Designing a nanobody against a cyanobacterial glyoxalase-family protein

The target is a cyanobacterial protein of the glyoxalase/bleomycin resistance protein/dioxygenase family, and the binder is a nanobody of 113 residues.

Target sequence: MWLKAIDHIQVTSTPDLETAMLFFYGQALGLAEIPKPASLSAVGAWYQLGNTQVHIATETEIHNAQSRRHIAFEVENLETFRQHLQNLKVEIIPDRQPLANCDRFYLRDPAGNRIEILELKTDIRST

Starting nanobody: DVQLQASGGGSVQAGGSLRLSCVASQNIDDFLGLGWYRQVPGSQRERVALIDKDMTAYAGSVEGRFTISRDNAKNSIYLQMNNLKPEDSAVYYCRAKDDNDYWGQGTQVTVSS

Structure prediction before any mutation:
Amino acid sequence: MWLKAIDHIQVTSTPDLETAMLFFYGQALGLAEIPKPASLSAVGAWYQLGNTQVHIATETEIHNAQSRRHIAFEVENLETFRQHLQNLKVEIIPDRQPLANCDRFYLRDPAGNRIEILELKTDIRST
Amino acid sequence: DVQLQASGGGSVQAGGSLRLSCVASQNIDDFLGLGWYRQVPGSQRERVALIDKDMTAYAGSVEGRFTISRDNAKNSIYLQMNNLKPEDSAVYYCRAKDDNDYWGQGTQVTVSS
Repeated sequence: MWLKAIDHIQVTSTPDLETAMLFFYGQALGLAEIPKPASLSAVGAWYQLGNTQVHIATETEIHNAQSRRHIAFEVENLETFRQHLQNLKVEIIPDRQPLANCDRFYLRDPAGNRIEILELKTDIRST
Repeated sequence: DVQLQASGGGSVQAGGSLRLSCVASQNIDDFLGLGWYRQVPGSQRERVALIDKDMTAYAGSVEGRFTISRDNAKNSIYLQMNNLKPEDSAVYYCRAKDDNDYWGQGTQVTVSS
């Protein structure tokens, strides 16, 4: 197999949303920030999740809110995470097309990037 | 023209604390971004902490040790720095942003081991 793994995923934001984006990924999602190489811009941030990184970068124009592109994050307990996000006043977008193998909901980050949050079901029986 | 006056730097032993202050010449509610940066000679300025209303963001190297806050009545932002390490030694700059970037003159923080 040629590919080994996803090394990182990048989402973009306009510069004016930097604080909101870093709060969202660092505090609301709880990702651990890691250093960026010194040769790169100090704007934005890199975060670690397991063996994959999430990179926050800037663009002068974005059209994220109109896009269905998204990252999907798995969580241990969807309802506990939902309550955490609601306490931070993050809007929860309900799942309109339920799947048999998971429970999920959607978010938009401050720059409009679509995010899926899911918990895999442990007791799915097909008959 | 926006003026930012940073103060509160100094020398402390490792494990010590300092509180930085930055006073703006106009209402800080007028800015889209407020924060603290630091710079070691020969390096780019690095983000330390940002604040926008009640949202805060911290560099990973300072999270849990530093707290950014604001006082709108005094047109000020603050950086409470606890459990300081020699690696925190730098010139600290406050920044305010609207359509333009405004920087304070900087205040030196020196942490000895």

The site is mainly a helical surface formed by target residues E18, T19, A20, L22, F23 and Q27, together with D16, E33, A38 and G44 in loops and A45 in a strand. Numbering is sequential along each chain and follows no antibody scheme. All structures here, and all judgments of whether binding rises, falls or holds, are computed rather than measured.

At the start, the binder's CDR2 lies against the helical surface. Its L50 rests on target E18 and T19, its D52 on T19, its M55 on A20 and F23, and its A57 on L22. In the binder's framework, R47 leans on target L22, forms a salt bridge with target E33 and hydrogen-bonds to the backbone of target G44. The backbone of binder G60 hydrogen-bonds to target E33, and binder E63 to target Q27. Every substitution is made in the binder, on the best design so far.

D98→N is likely a wash for predicted binding. The substitution removes a negative charge from CDR3, but neither aspartate nor asparagine keeps any contact with the target. The starting design stays.

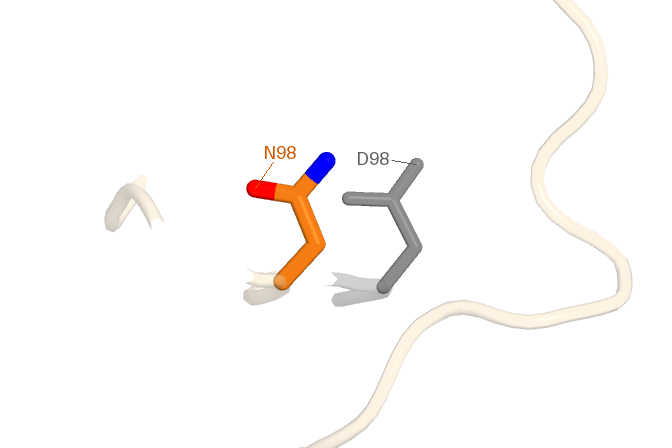
D98→N, with the old side chain in gray and the new in orange; target residues, blue in these close-ups, are too distant to appear here. The close-ups each come from a single predicted structure, whose polar contacts are dashed; only those that persist from model to model count as bonds in the text.

The model suggests that M55→V + D99→N leaves affinity for the target far lower than before. Binder M55 had covered target A20 and F23, while binder D99 had no lasting contact. The new design has no reliable placement on the target, and on its own it cannot tell us which substitution is responsible. Neither is kept.

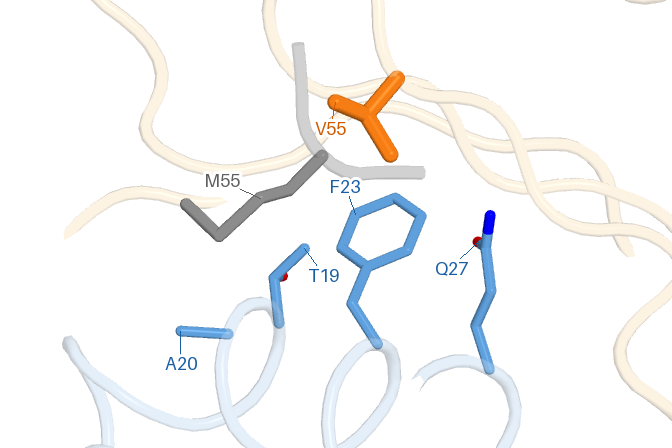
M55→V beside target T19, A20, F23 and Q27.

Let's talk about A57→K. It is predicted to hurt binding badly. Alanine sets a single methyl group against target L22, and with lysine no dependable complex emerges. A long, charged chain probably fits poorly in this close, nonpolar spot, so alanine stays.

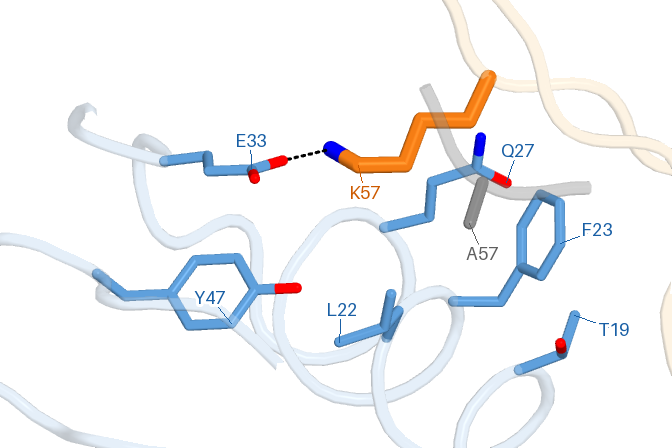
A57→K among target T19, L22, F23, Q27, E33 and Y47.

Against the best design so far, A57→N is predicted to make a much poorer binder. Again the nanobody cannot be placed with confidence, and the substitution is dropped. Asparagine is neutral, so charge alone cannot explain both losses at this position. Extra bulk or polarity beside target L22 could.

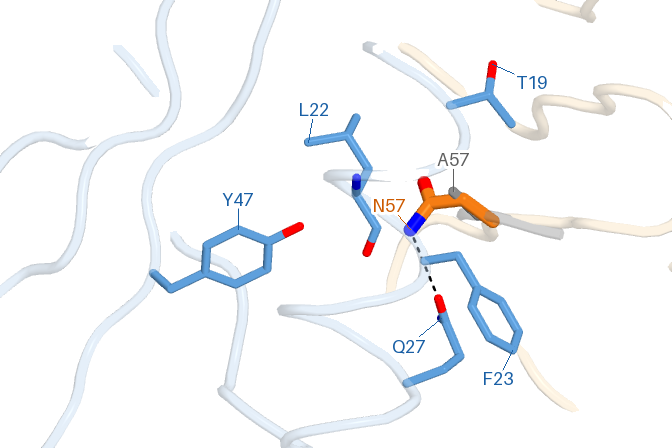
A57→N with target T19, L22, F23, Q27 and Y47.

The computed verdict on M55→V is sharply reduced binding. Valine here is enough, without D99→N, to leave the binding geometry uncertain. Methionine is long and flexible, and a short, branched valine plausibly cannot reach across target A20 and F23 in the same way. The starting design still stands.

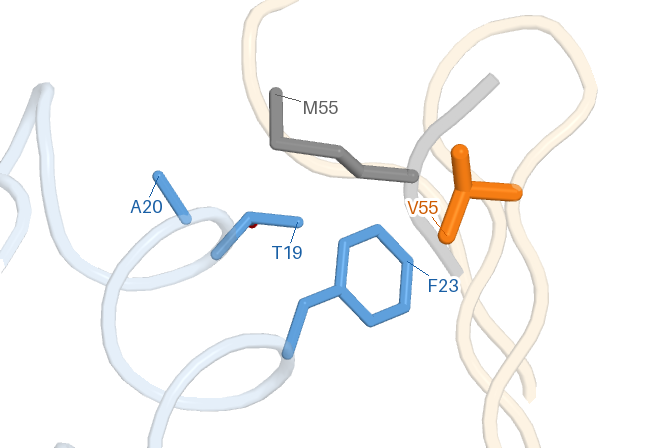
M55→V next to target T19, A20 and F23.

T56→F is likely a large improvement in predicted binding. Threonine only grazes target F23 and Q27, whereas phenylalanine settles against both. An aromatic ring offers a broad surface to another ring and to the flank of a glutamine, so the gain probably comes from burying more of the helix. This becomes the best design so far.

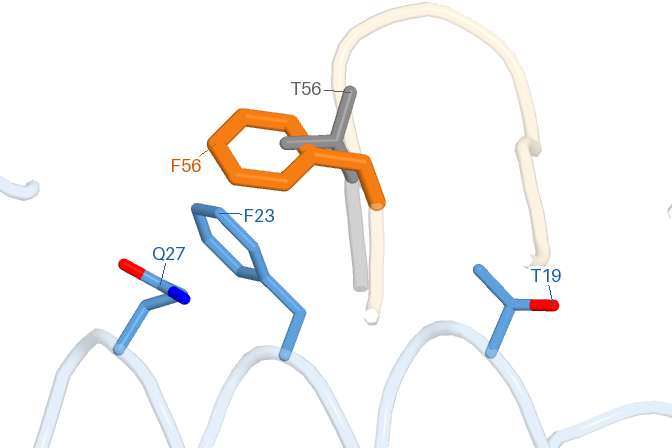
T56→F with target T19, F23 and Q27.

The model suggests that L50→N + A57→Y leaves affinity far lower than before. Binder N50 trades leucine's contacts with target E18 and T19 for a hydrogen bond to E18 and contact with L22. Binder Y57 reaches beyond target L22 to F23 and Q27. The nanobody shifts, bringing its Q44 onto target P35, its M55 onto target T19 and its R95 into a salt bridge with target E18. However, binder F56 loses target F23 and Q27, perhaps because the tyrosine takes its place. The pair is discarded.

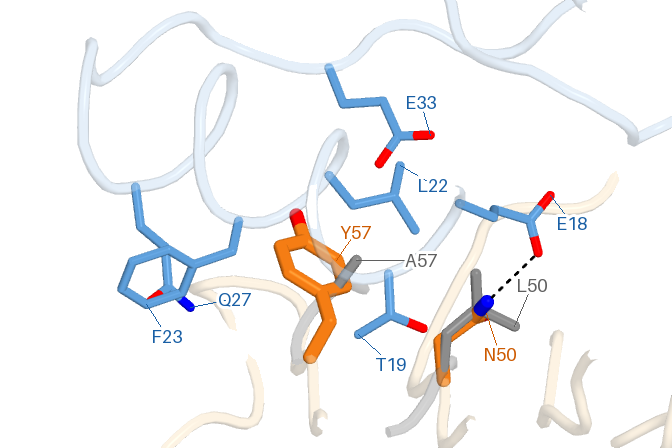
L50→N + A57→Y among target E18, T19, L22, F23, Q27 and E33.

Now consider L50→F. It is expected to hurt binding severely. Leucine fits against target E18 and T19, but phenylalanine yields no trustworthy arrangement. Both are hydrophobic, which suggests that size and shape matter here. Leucine is retained.

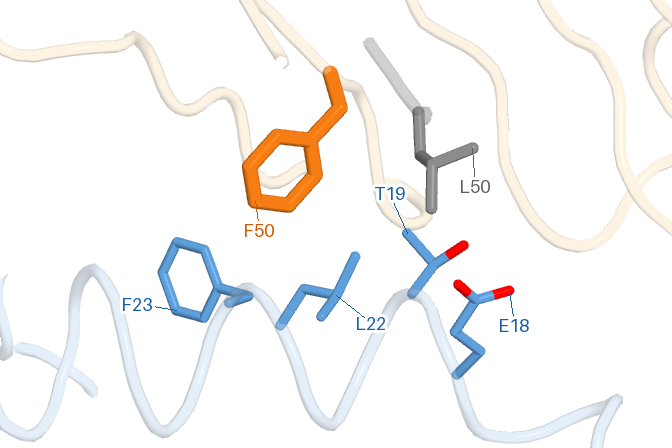
L50→F near target E18, T19, L22 and F23.

Against the best design so far, L50→I + M55→V is predicted to bind far more weakly. The pair alters the binder residues covering target E18, T19, A20 and F23, and no clear binding mode remains. Since M55→V was already damaging alone, we cannot say whether isoleucine would be tolerated. Neither goes forward.

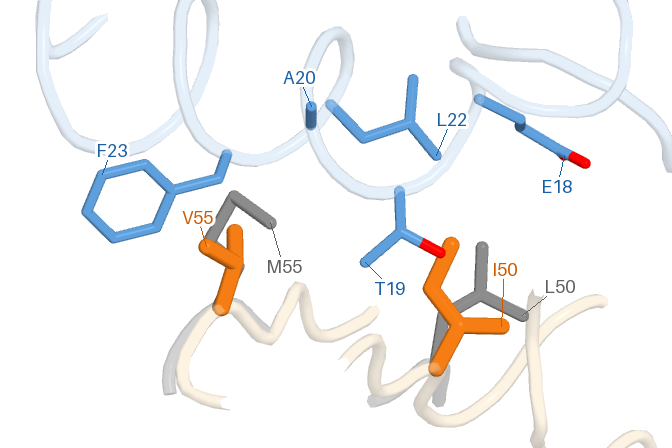
L50→I + M55→V with target E18, T19, A20, L22 and F23.

The computed verdict on R95→S is essentially unchanged binding. This CDR3 arginine only brushes target E18, and serine makes no steady contact. Despite the opposite charges, that glancing encounter seems to contribute little. The best design so far keeps its arginine.

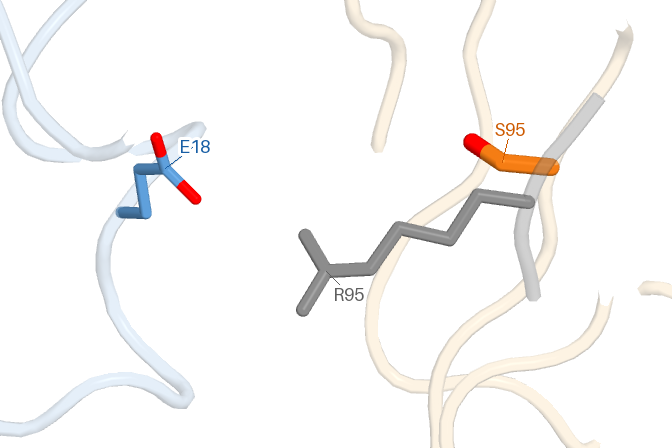
R95→S and target E18.

D52→E is likely a major setback for predicted binding. Aspartate sits against target T19, while the glutamate design has no convincing position on the target. The charge is the same, so the extra methylene is the probable trouble, and aspartate stays.

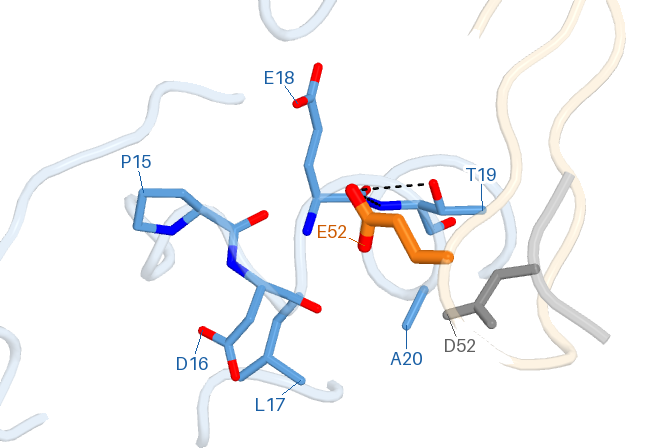
D52→E beside the target stretch from P15 to A20.

The model suggests that A57→V leaves affinity much lower than before. Valine keeps target L22 and adds F23, while binder L32 gains target D16 and binder Q44 gains target A38 and a hydrogen bond to the backbone of target K36. Yet binder L50 loses target E18, and binder F56 comes off target F23 and Q27. Even a modest nonpolar enlargement appears to disturb the neighbors' fit, and it is not kept.

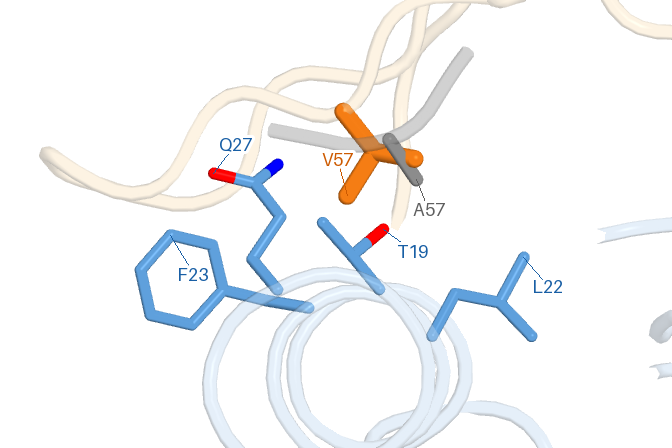
A57→V with target T19, L22, F23 and Q27.

Let's talk about D52→E + A57→V. The pair is predicted to hurt binding greatly. Binder E52 touches target E18 and T19 and hydrogen-bonds to the side chain and backbone of T19, but its negative charge lies close to that of E18. Binder V57 contacts target T19, L22 and F23. Elsewhere, binder L32 meets target D16, binder Q44 meets target A38, and binder R95 forms a salt bridge with target E18. Against these gains, binder F56 loses both its partners and binder E63 loses its hydrogen bond to target Q27. Repulsion and lost packing plausibly outweigh the additions, and the pair is set aside.

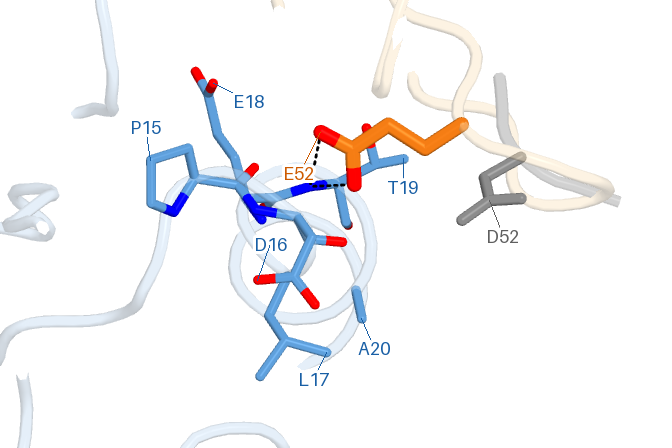
D52→E with target P15, D16, L17, E18, T19 and A20.

Against the best design so far, Y58→L + D98→N is predicted to make a better binder. Binder position 58 only skims target E33 with either side chain, and position 98 still has no steady contact. The backbone hydrogen bond from binder G60 to target E33, seen in the starting design, is regained. Leucine may let the nearby backbone settle, and D98→N made no clear difference earlier, but Y58→L is never tried alone, so the credit belongs to the pair. Both are carried forward with T56→F.

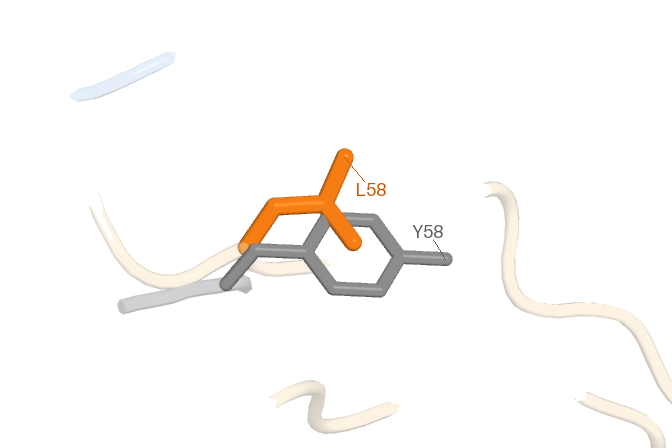
Y58→L, with no target residue near enough to be drawn.

The computed verdict on F56→L + A57→Y is greatly reduced binding. The pair removes the ring lying on target F23 and Q27 and puts a bulky one where alanine met target L22. No reliable complex results. Either change could be at fault, and both are dropped.

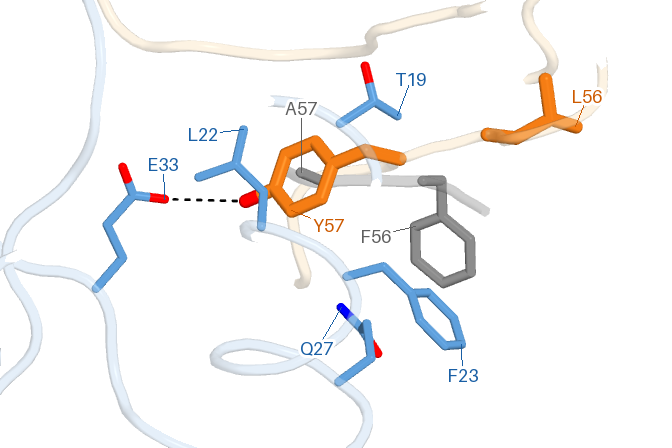
F56→L + A57→Y among target T19, L22, F23, Q27 and E33.

D52→M + F56→Y is likely a large setback for predicted binding. Binder M52 extends from target T19 to A20 and F23, while binder Y56 scarcely reaches F23 and no longer rests on target Q27. The nanobody moves, and its Q44 picks up target K36 and A38. Meanwhile its L50 loses target E18, its M55 loses A20 and its A57 loses L22. Methionine's reach or tyrosine's hydroxyl could drive the rearrangement, but this design does not separate them. Neither is kept.

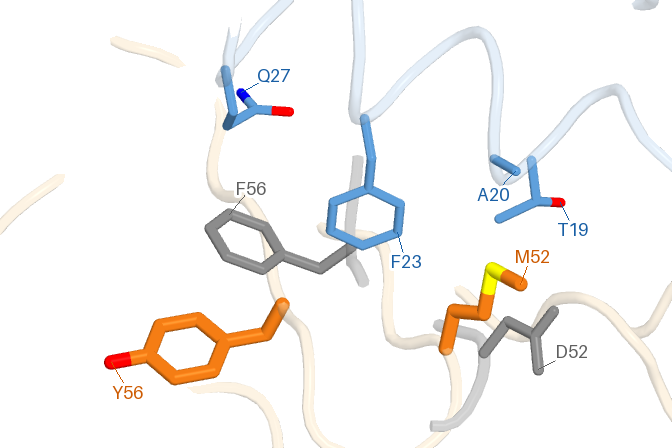
D52→M + F56→Y with target T19, A20, F23 and Q27.

The best design overall carries T56→F + Y58→L + D98→N. It is predicted to bind far better than the start, and its interface is modelled with confidence.

Final sequence: DVQLQASGGGSVQAGGSLRLSCVASQNIDDFLGLGWYRQVPGSQRERVALIDKDMFALAGSVEGRFTISRDNAKNSIYLQMNNLKPEDSAVYYCRAKNDNDYWGQGTQVTVSS

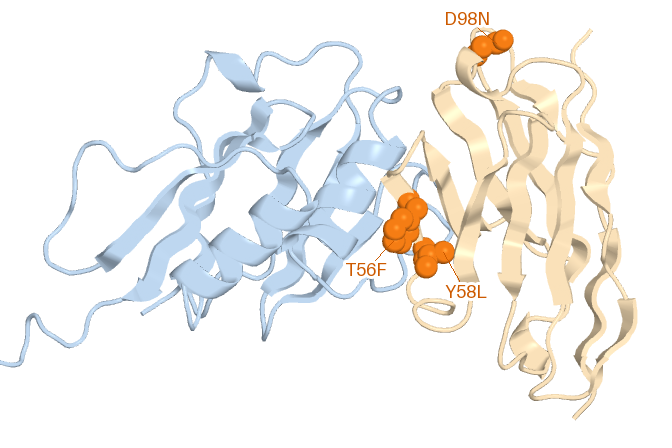
The whole final complex, with the target in pale blue, the binder in pale orange and the side chains that differ from the start as orange spheres.

For this target, the predictions favor a CDR2 closely fitted to the helix. In the binder, that means leucine at 50 against target E18 and T19, a short aspartate at 52 against T19, a flexible methionine at 55 across A20 and F23, phenylalanine at 56 on F23 and Q27, and a small alanine at 57 on L22. Binder R47, G60 and E63 supply polar contacts to target E33, G44 and Q27, although no substitution tests them. Leucine at 58 and asparagine at 98 are favored as a pair, while the single substitutions in CDR3 make little difference.

The predictions disfavor enlarging binder position 57, shortening 55 to valine, lengthening the acid at 52 or putting phenylalanine at 50. They also warn against collecting new contacts at the expense of the central fit: every design that loses the packing of binder F56 on target F23 and Q27 is predicted to bind far worse, whatever it gains elsewhere.